# Recognizing a mixed polar and nonpolar surface on phosphoenolpyruvate--glycerone phosphotransferase

A surface that mixes hydrocarbon with charge sets a binder competing tasks. Nonpolar groups gain from being shielded from water, while charged groups pay to lose it. The largely helical site studied here, on phosphoenolpyruvate--glycerone phosphotransferase, posed this problem to a 63-residue minibinder.

Target sequence: MDINTTKQHLLELENTFKEQEDTLTELDRAIGDGDHGVNMLRGFENLKDKVDDSSMKNLFKSTGMTLMSNIGGASGPLYGFSFVKMAEVVSDDIDHDNLVTLLETFTEAIAKRGKVELNEKTMYDVVARTFEAVKADEKVNLERLQSFADETIDMVATKGRASYYKEASKGYMDPGAQSMVYVLNALIGDER

Starting binder: MTKDQKEVVAIAIAMVKGEGPTFEQLNEMTDDQLSVFGKIVLFTKANGNDLKPLESYLEELFS

Computed backbone of the complex, before any changes:
């Protein structure tokens, strides 16, 4: 996936988060404070004026800085930190091997910054499972990404805002996991 | 500026010059410090990596 296609996919996330704002708001109302959709949209709607597409490395750096600055709550630092670290290892043409390295870096960044493990009902549950599937040379399309997020429904939240609900968080999908589906779909593209 | 603010600014300037940040430097920042860090980097890049306008921006940012 070349620089121009990657840029297009990242910029299209503005429209995705506009369209999904109500969905993310419903999810976040159930086990959060109802602002996740607004926060994610704020990050991505600022992206087209801030991106530097002179290289894939610069595209990822400028994306990371924009998300870090404009996404509110814990998601801003998590995505911003992750994109900066992925910029260190991204090539100007993301092939399968580079995608595996990017997903490994993304997974490690979320784990380190968020201090999370699998099955804690977070965005980590989606990125970590996506990394393992792609590393195993499995196809990961939007339906598969969505299935990873759907698995958070029966989890008990131990991190973030949702942890205040404890056992009452069961039966509700994590809004951060749902947002990660959209971000990962943009990074993986149509080669699924 | 406070000592912590000066440290965030120094790391942002280093990044603009192609040095760092390390995993540990970013991970030690609070969520608010990371937001400020991102703003400083984006501002400086928008000014062609010129550090001269940064002083006025920092005064406004931290006031």

The target offered nonpolar side chains at Met65, Met68, Pro77, Phe81 and Val84, alongside several lysines, Arg113 and Glu88. The starting binder met it mainly through helices 2 and 3.

All structures and shifts in binding were computed, and none was checked by experiment. Each design was compared with the parent sequence, meaning the best design up to that point, and changes were carried forward only where stated.

## E28L and L42F

In the starting binder, Glu28 of helix 2 had no lasting contact with the target, while Leu42 of helix 3 rested on the target's Met65. Changing them to leucine and phenylalanine, respectively, gave a predicted loss. No reliable bound arrangement emerged. The ring may have fitted poorly against Met65, but the effects of the two changes could not be separated.

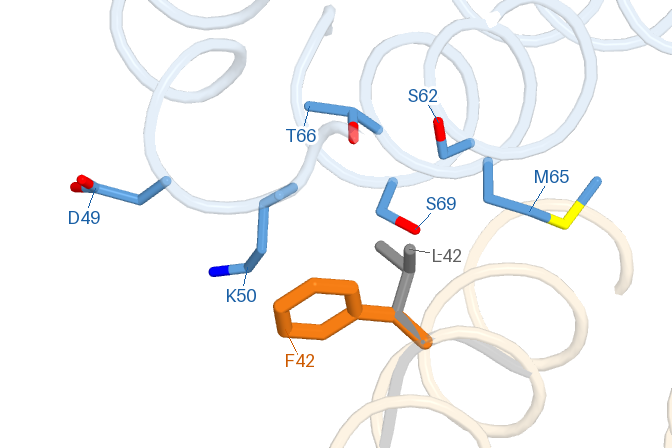
L42F overlaid on the parent's pose near target Lys50, Met65 and Thr66, with the old side chain gray, the new one orange and target residues blue. The close-ups each come from a single predicted structure, whose polar contacts are dashed; the discussion ignores those that don't recur across predictions.

## F23D and N27D

Two helix 2 residues became aspartate. Phe23 had lain against the target's Phe81, Lys85 and Lys112, and Asn27 had made a backbone hydrogen bond to its Arg113. The modelled interaction became much stronger, and this design became the parent sequence.

Asp23 formed a salt bridge with target Lys85, and Asp27 paired with both Lys85 and Lys112. Matching carboxylates to these lysines apparently outweighed the loss of the aromatic packing and of the backbone bonds from binder positions 26 and 27 to Arg113. Neither change was tested alone, so the credit belonged to the pair.

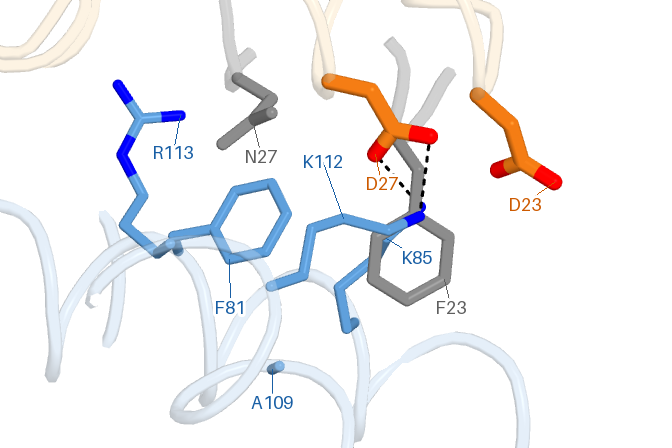
F23D and N27D with target Phe81, Lys85, Lys112 and Arg113.

## F37A

Phe37 of helix 3, which touched the target's Met65, was cut back to alanine. Predicted affinity decreased sharply. Ala37 made no persistent contact, and the binder's Leu34 came away from target Pro77. A methyl group was probably too small to cover the methionine or support the neighboring packing.

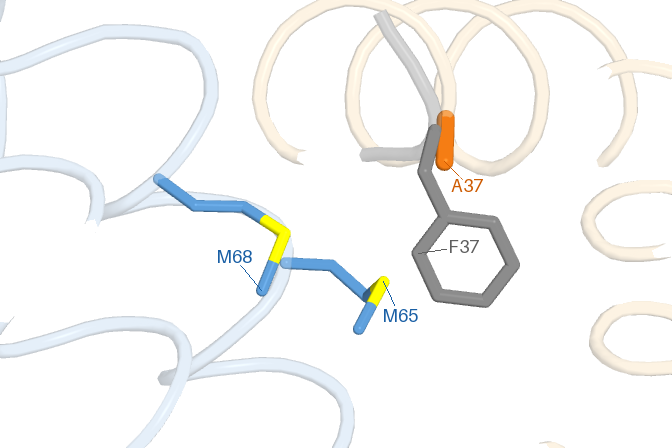
F37A beside target Met65 and Met68.

## L42A

Alanine also replaced Leu42, which in the parent sequence lay against target Lys50 and Met65. The predicted effect was strongly negative, and the binder could not be placed with confidence. Although the new contacts were therefore unknown, the result suggested that leucine supplied important nonpolar bulk here.

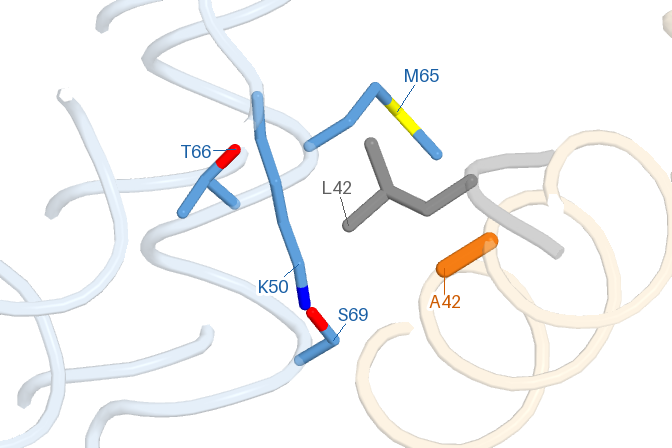
L42A near target Lys50, Met65, Thr66 and Ser69.

## S35R

Ser35 of helix 3 only grazed the target's Met68 and Ser69. Arginine in its place was predicted to be beneficial, and the change joined the parent sequence. Arg35 donated a hydrogen bond to the backbone of Gly73 in a target loop. Its length probably let it reach an acceptor unavailable to serine, even on a site rich in positive charge.

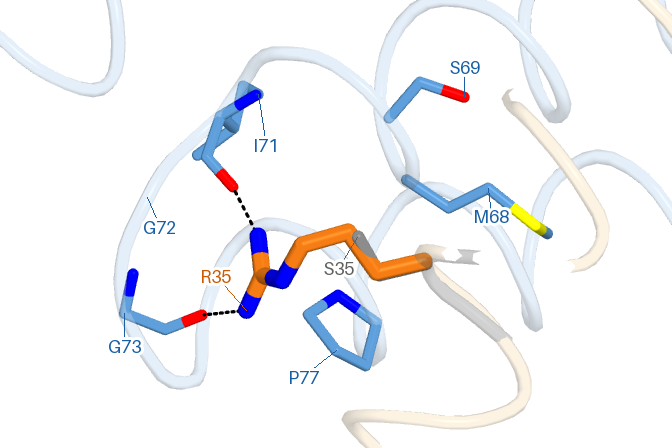
S35R with target Met68, Ser69, Gly73 and Pro77.

## L34E

Glutamate was substituted for Leu34, a helix 3 residue nestled among target Met68, Pro77 and Arg113. A large predicted loss followed, with no dependable model of the complex. Arg113 might have offered an ionic partner, but the cost of stripping water from a carboxylate beside methionine and proline likely dominated.

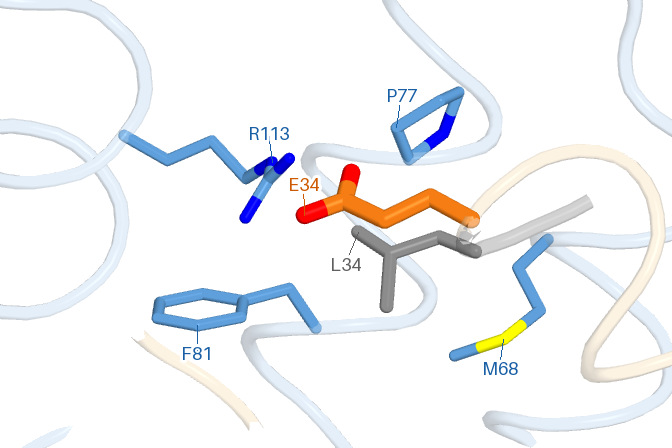
L34E overlaid on the parent's pose, with target Met68, Pro77, Phe81 and Arg113.

## G20D

Gly20, in the loop before helix 2, made only glancing contact with target Lys61. With aspartate there, predicted affinity increased, and G20D was carried forward alongside F23D, N27D and S35R.

Asp20 lay against Lys61 and formed salt bridges with it and with target Lys57. The binder's Asp23 now sat near the like-charged Glu88 of the target, but the new ion pairs seemed to more than offset any repulsion.

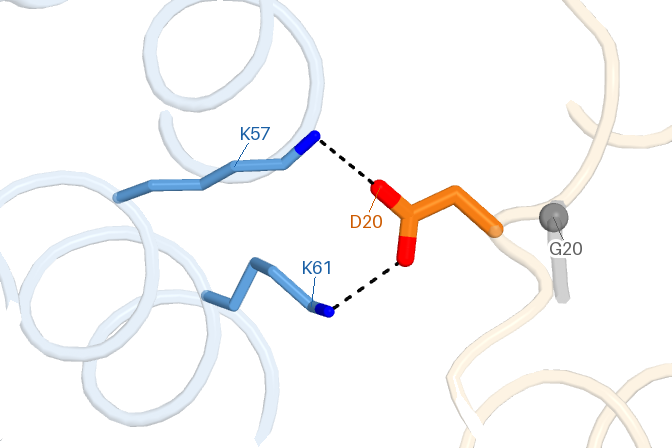
G20D beside target Lys57 and Lys61.

## L26E

Leu26 of helix 2, in contact with target Phe81, Val84 and Lys85, was changed to glutamate. The modelled interaction weakened greatly. Glu26 still touched Phe81 and Lys85, adding a salt bridge to that lysine and a backbone hydrogen bond to target Arg113. However, it left Val84 and approached the target's acidic Glu88, while binder Thr30 lost its backbone bond to Arg113. The added ion pair was apparently a poor exchange for nonpolar coverage.

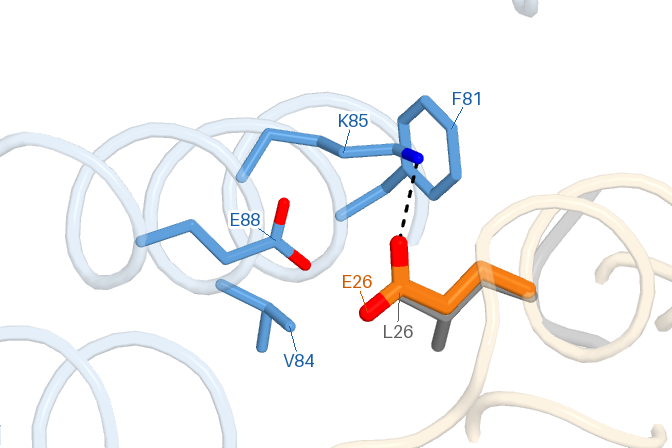
L26E with target Phe81, Val84, Lys85 and Glu88.

## L34Y

Tyrosine took the place of Leu34 among the target's Met68, Pro77 and Arg113. This change was predicted to be strongly deleterious. Tyr34 kept those partners and also reached target Phe81, yet binder Asp27 lost its salt bridge to Lys85 and binder Thr30 its backbone bond to Arg113. Making room for the ring may have displaced the adjacent part of the binder.

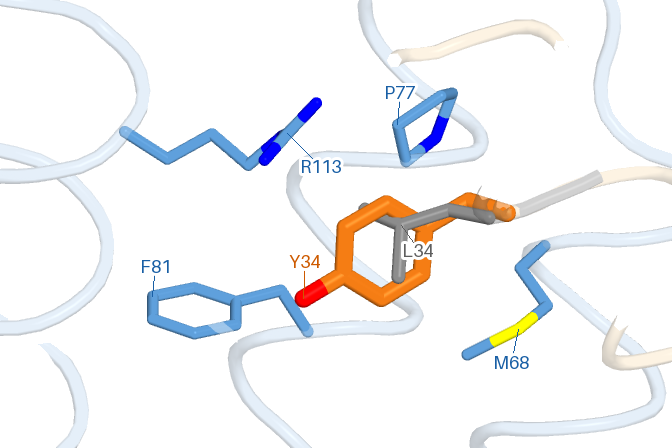
L34Y among target Met68, Pro77, Phe81 and Arg113.

## L26N

Leu26, which covered target Phe81, Val84 and Lys85, was replaced by asparagine, similar in size but polar. Predicted affinity fell steeply. Asn26 touched Phe81 and hydrogen-bonded to target Glu88, but no longer lay against Val84 or Lys85. The binder's Asp27 and Thr30 also lost their respective links to Lys85 and Arg113. Since a neutral amide and a carboxylate both fared badly, lost hydrophobic packing was a likelier common cause than charge.

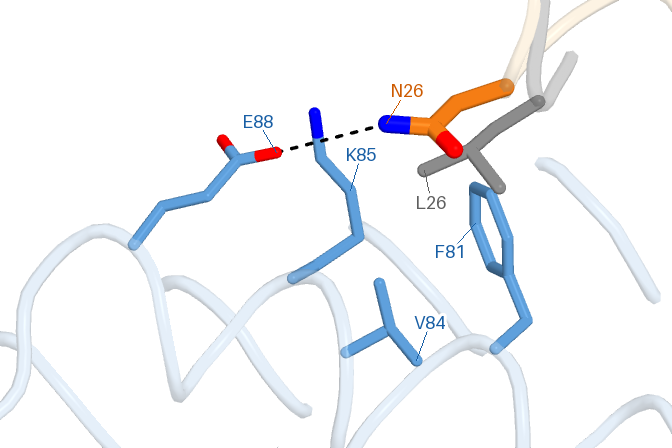
L26N with target Phe81, Val84, Lys85 and Glu88.

## G38A

Gly38 of helix 3 lightly brushed target Met65, Met68 and Ser69. Adding a methyl group had a negative predicted effect. Ala38 made fuller contact with those residues, but elsewhere binder Leu26 left Val84, Leu34 left Pro77, and Lys39 lost its backbone hydrogen bond to Ser69. The methyl group plausibly acted as a wedge where glycine had let the helices approach closely.

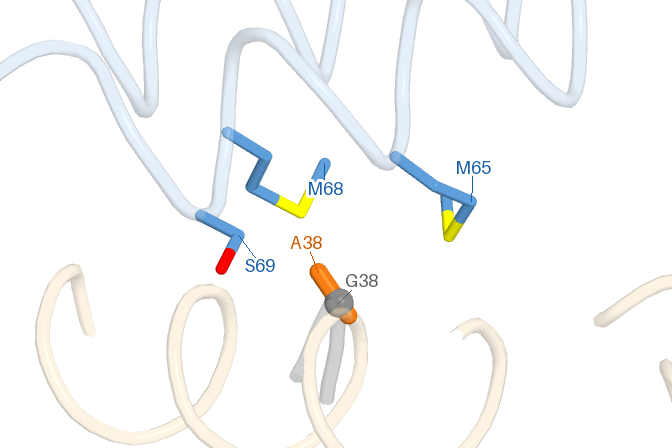
G38A facing target Met65, Met68 and Ser69.

## L34T and F37Y

This design put threonine in place of Leu34, which touched target Met68, Pro77 and Arg113, and tyrosine in place of Phe37, which touched Met65 and Met68. Together they produced a large predicted loss.

Thr34 stayed against Met68 and Pro77 and hydrogen-bonded to Arg113, while Tyr37 retained only Met65. Binder Lys39 settled against target Ser69, but Met15 came away from target Lys61 and Met65, and Leu42 from Lys50. Packing seemed to have loosened widely, though this design alone could not show which change was responsible.

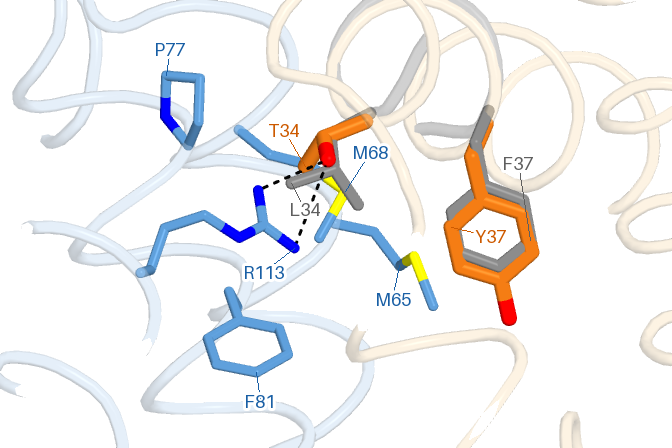
L34T and F37Y with target Met65, Met68, Pro77 and Arg113.

## P53A

Pro53, in the binder's helix 4, had no sustained contact with the target. Its replacement by alanine was predicted to be neutral, and the parent sequence was retained. Ala53 likewise found no partner, although binder Lys39 gained contact with target Ser69. The position was probably too remote for this change to matter.

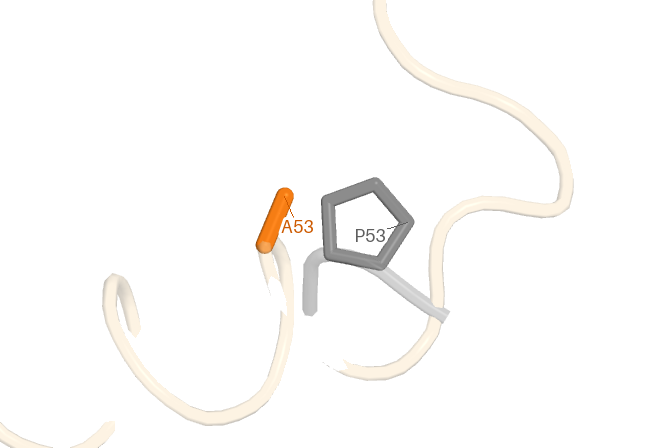
P53A, with no target residue near enough to be drawn.

## F37Y

Tyrosine was next introduced alone at Phe37, whose ring lay on target Met65 and Met68. Predicted affinity was essentially unchanged, and phenylalanine stayed in the parent sequence. Tyr37 touched only Met65, and the binder's Met15, Leu26 and Thr30 lost contacts with target Met65, Phe81 and Arg113, respectively. The contacts did not explain why this cost so little.

Set beside F37A, the result suggested that either aromatic ring supplied enough bulk. It also pointed to L34T as the main liability in the double change, unless the two interacted.

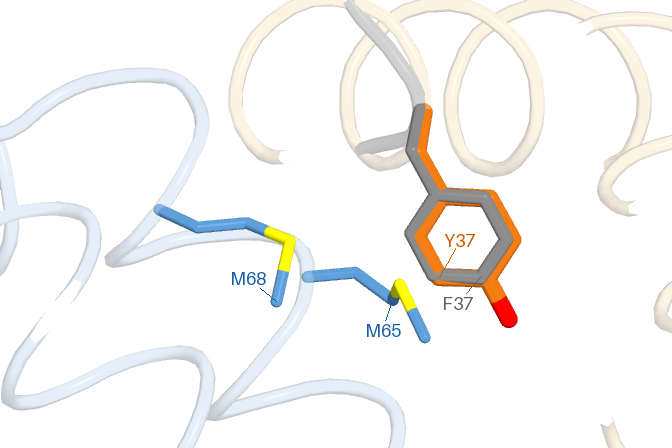
F37Y beside target Met65 and Met68.

## P21K

The binder's loop residue Pro21, in marginal contact with target Glu88, became lysine. The modelled interaction got weaker. Lys21 formed no stable pairing with Glu88 or any other target residue. Binder Asp23 gained a backbone hydrogen bond to Lys85, but Asp20 lost its salt bridges to target Lys57 and Lys61. Proline's rigidity may have held that aspartate toward its partners, and the added positive charge may also have interfered.

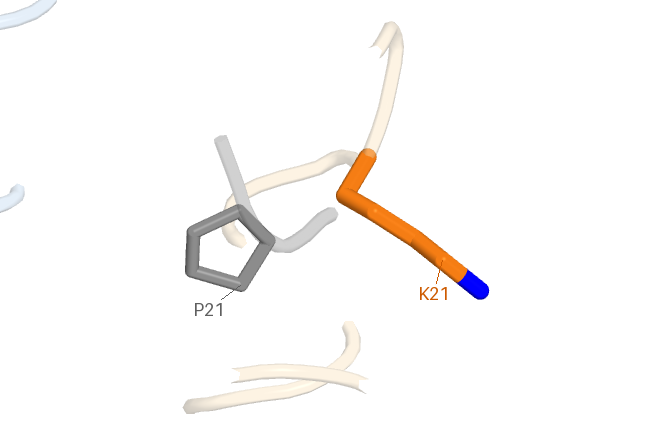
P21K, with no target residue close enough to appear.

## L34F

Phenylalanine was tried at Leu34, the residue bordered by target Met68, Pro77 and Arg113. The change was predicted to be deleterious, though less so than tyrosine. Phe34 kept Met68 and Arg113 but traded Pro77 for target Phe81. As with tyrosine, binder Asp27 parted from Lys85 and Thr30 from Arg113, implicating the ring itself. Taken together, the variants suggested that this position favored leucine's shape as well as its nonpolar character.

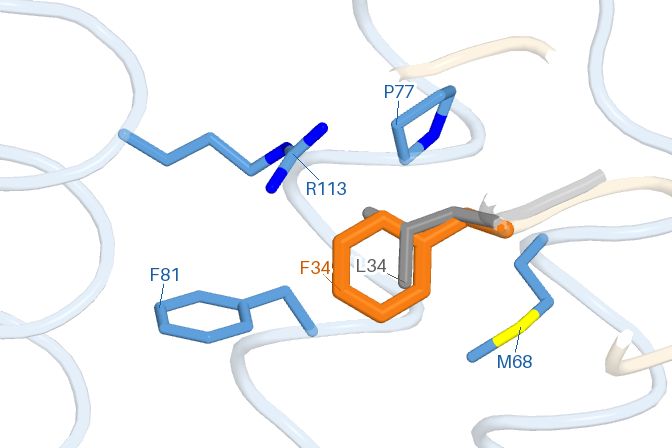
L34F among target Met68, Pro77, Phe81 and Arg113.

## D20L

Leucine replaced Asp20, the loop residue that paired with target Lys57 and Lys61. The predicted effect was markedly negative. Leu20 rested against Lys61 and target Glu88 but could form no salt bridges. With both glycine and leucine ranking below aspartate, the benefit here appeared to come from charge more than from filling space.

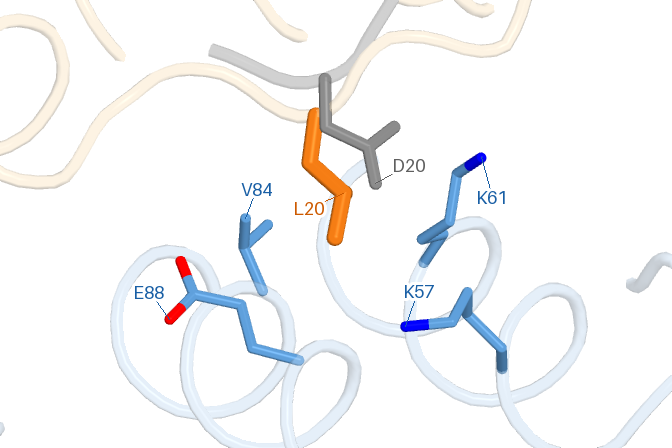
D20L with target Lys57, Lys61, Val84 and Glu88.

## D31W

Asp31 of helix 3, which touched target Pro77 and formed a salt bridge with Arg113, was changed to tryptophan. Predicted affinity decreased greatly. The indole spread over target Ala74, Pro77 and Arg113, and binder Asp27 gained a backbone bond to that arginine. However, the salt bridge disappeared, binder Thr30 lost its bond to Arg113, and Leu34 withdrew from Pro77 and Arg113. Lost charge pairing and crowding probably both contributed.

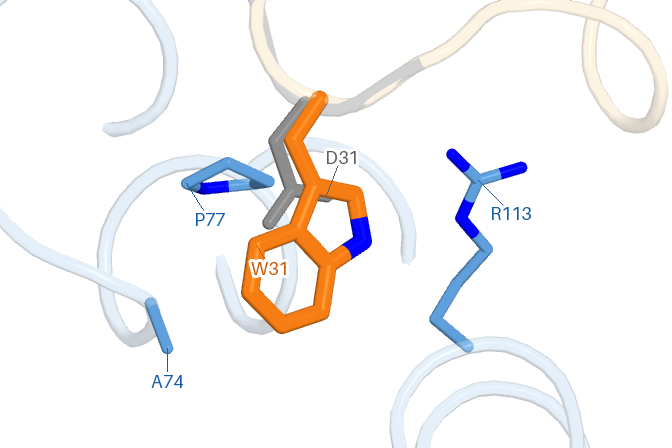
D31W against target Ala74, Pro77 and Arg113.

## The final design and its interface

The best design carried G20D, F23D, N27D and S35R. It showed a large predicted gain over the starting binder, and its interface was modelled with confidence.

Final binder: MTKDQKEVVAIAIAMVKGEDPTDEQLDEMTDDQLRVFGKIVLFTKANGNDLKPLESYLEELFS

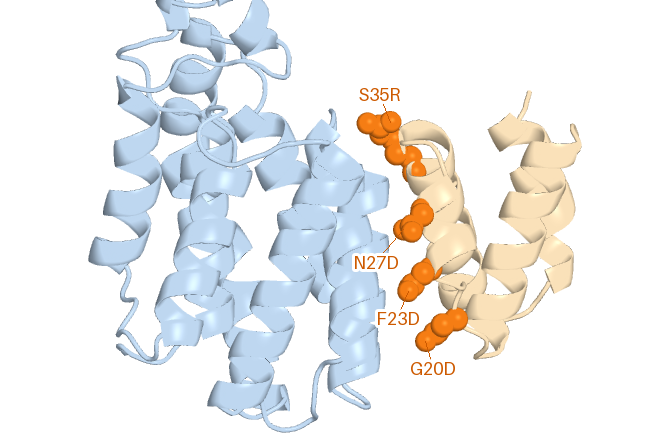
The whole final complex, with the target pale blue, the binder pale orange and side chains that differ from the start as orange spheres.

The predictions favored a closely fitted nonpolar center. Binder Leu26 covered target Phe81 and Val84, Leu34 fitted among Met68, Pro77 and Arg113, and an aromatic residue at 37 joined Leu42 on Met65. Glycine was preferred to alanine at 38. Binder Met15 and Val41 also touched Met65, but were never varied.

Around this center, the predictions favored carboxylates facing the target's basic residues: Asp20 toward Lys57 and Lys61, the Asp23 and Asp27 pair toward Lys85 and Lys112, and Asp31 toward Arg113. They also favored proline at binder position 21 and an arginine at 35 that reached the backbone of target Gly73.

The changes to avoid, by these predictions, were polar residues at binder positions 26 and 34, rings at 34, truncation at 37 or 42, and hydrophobic replacements for the aspartates at 20 and 31. An added local contact tended not to help when it came at the expense of the surrounding packing and ion pairs.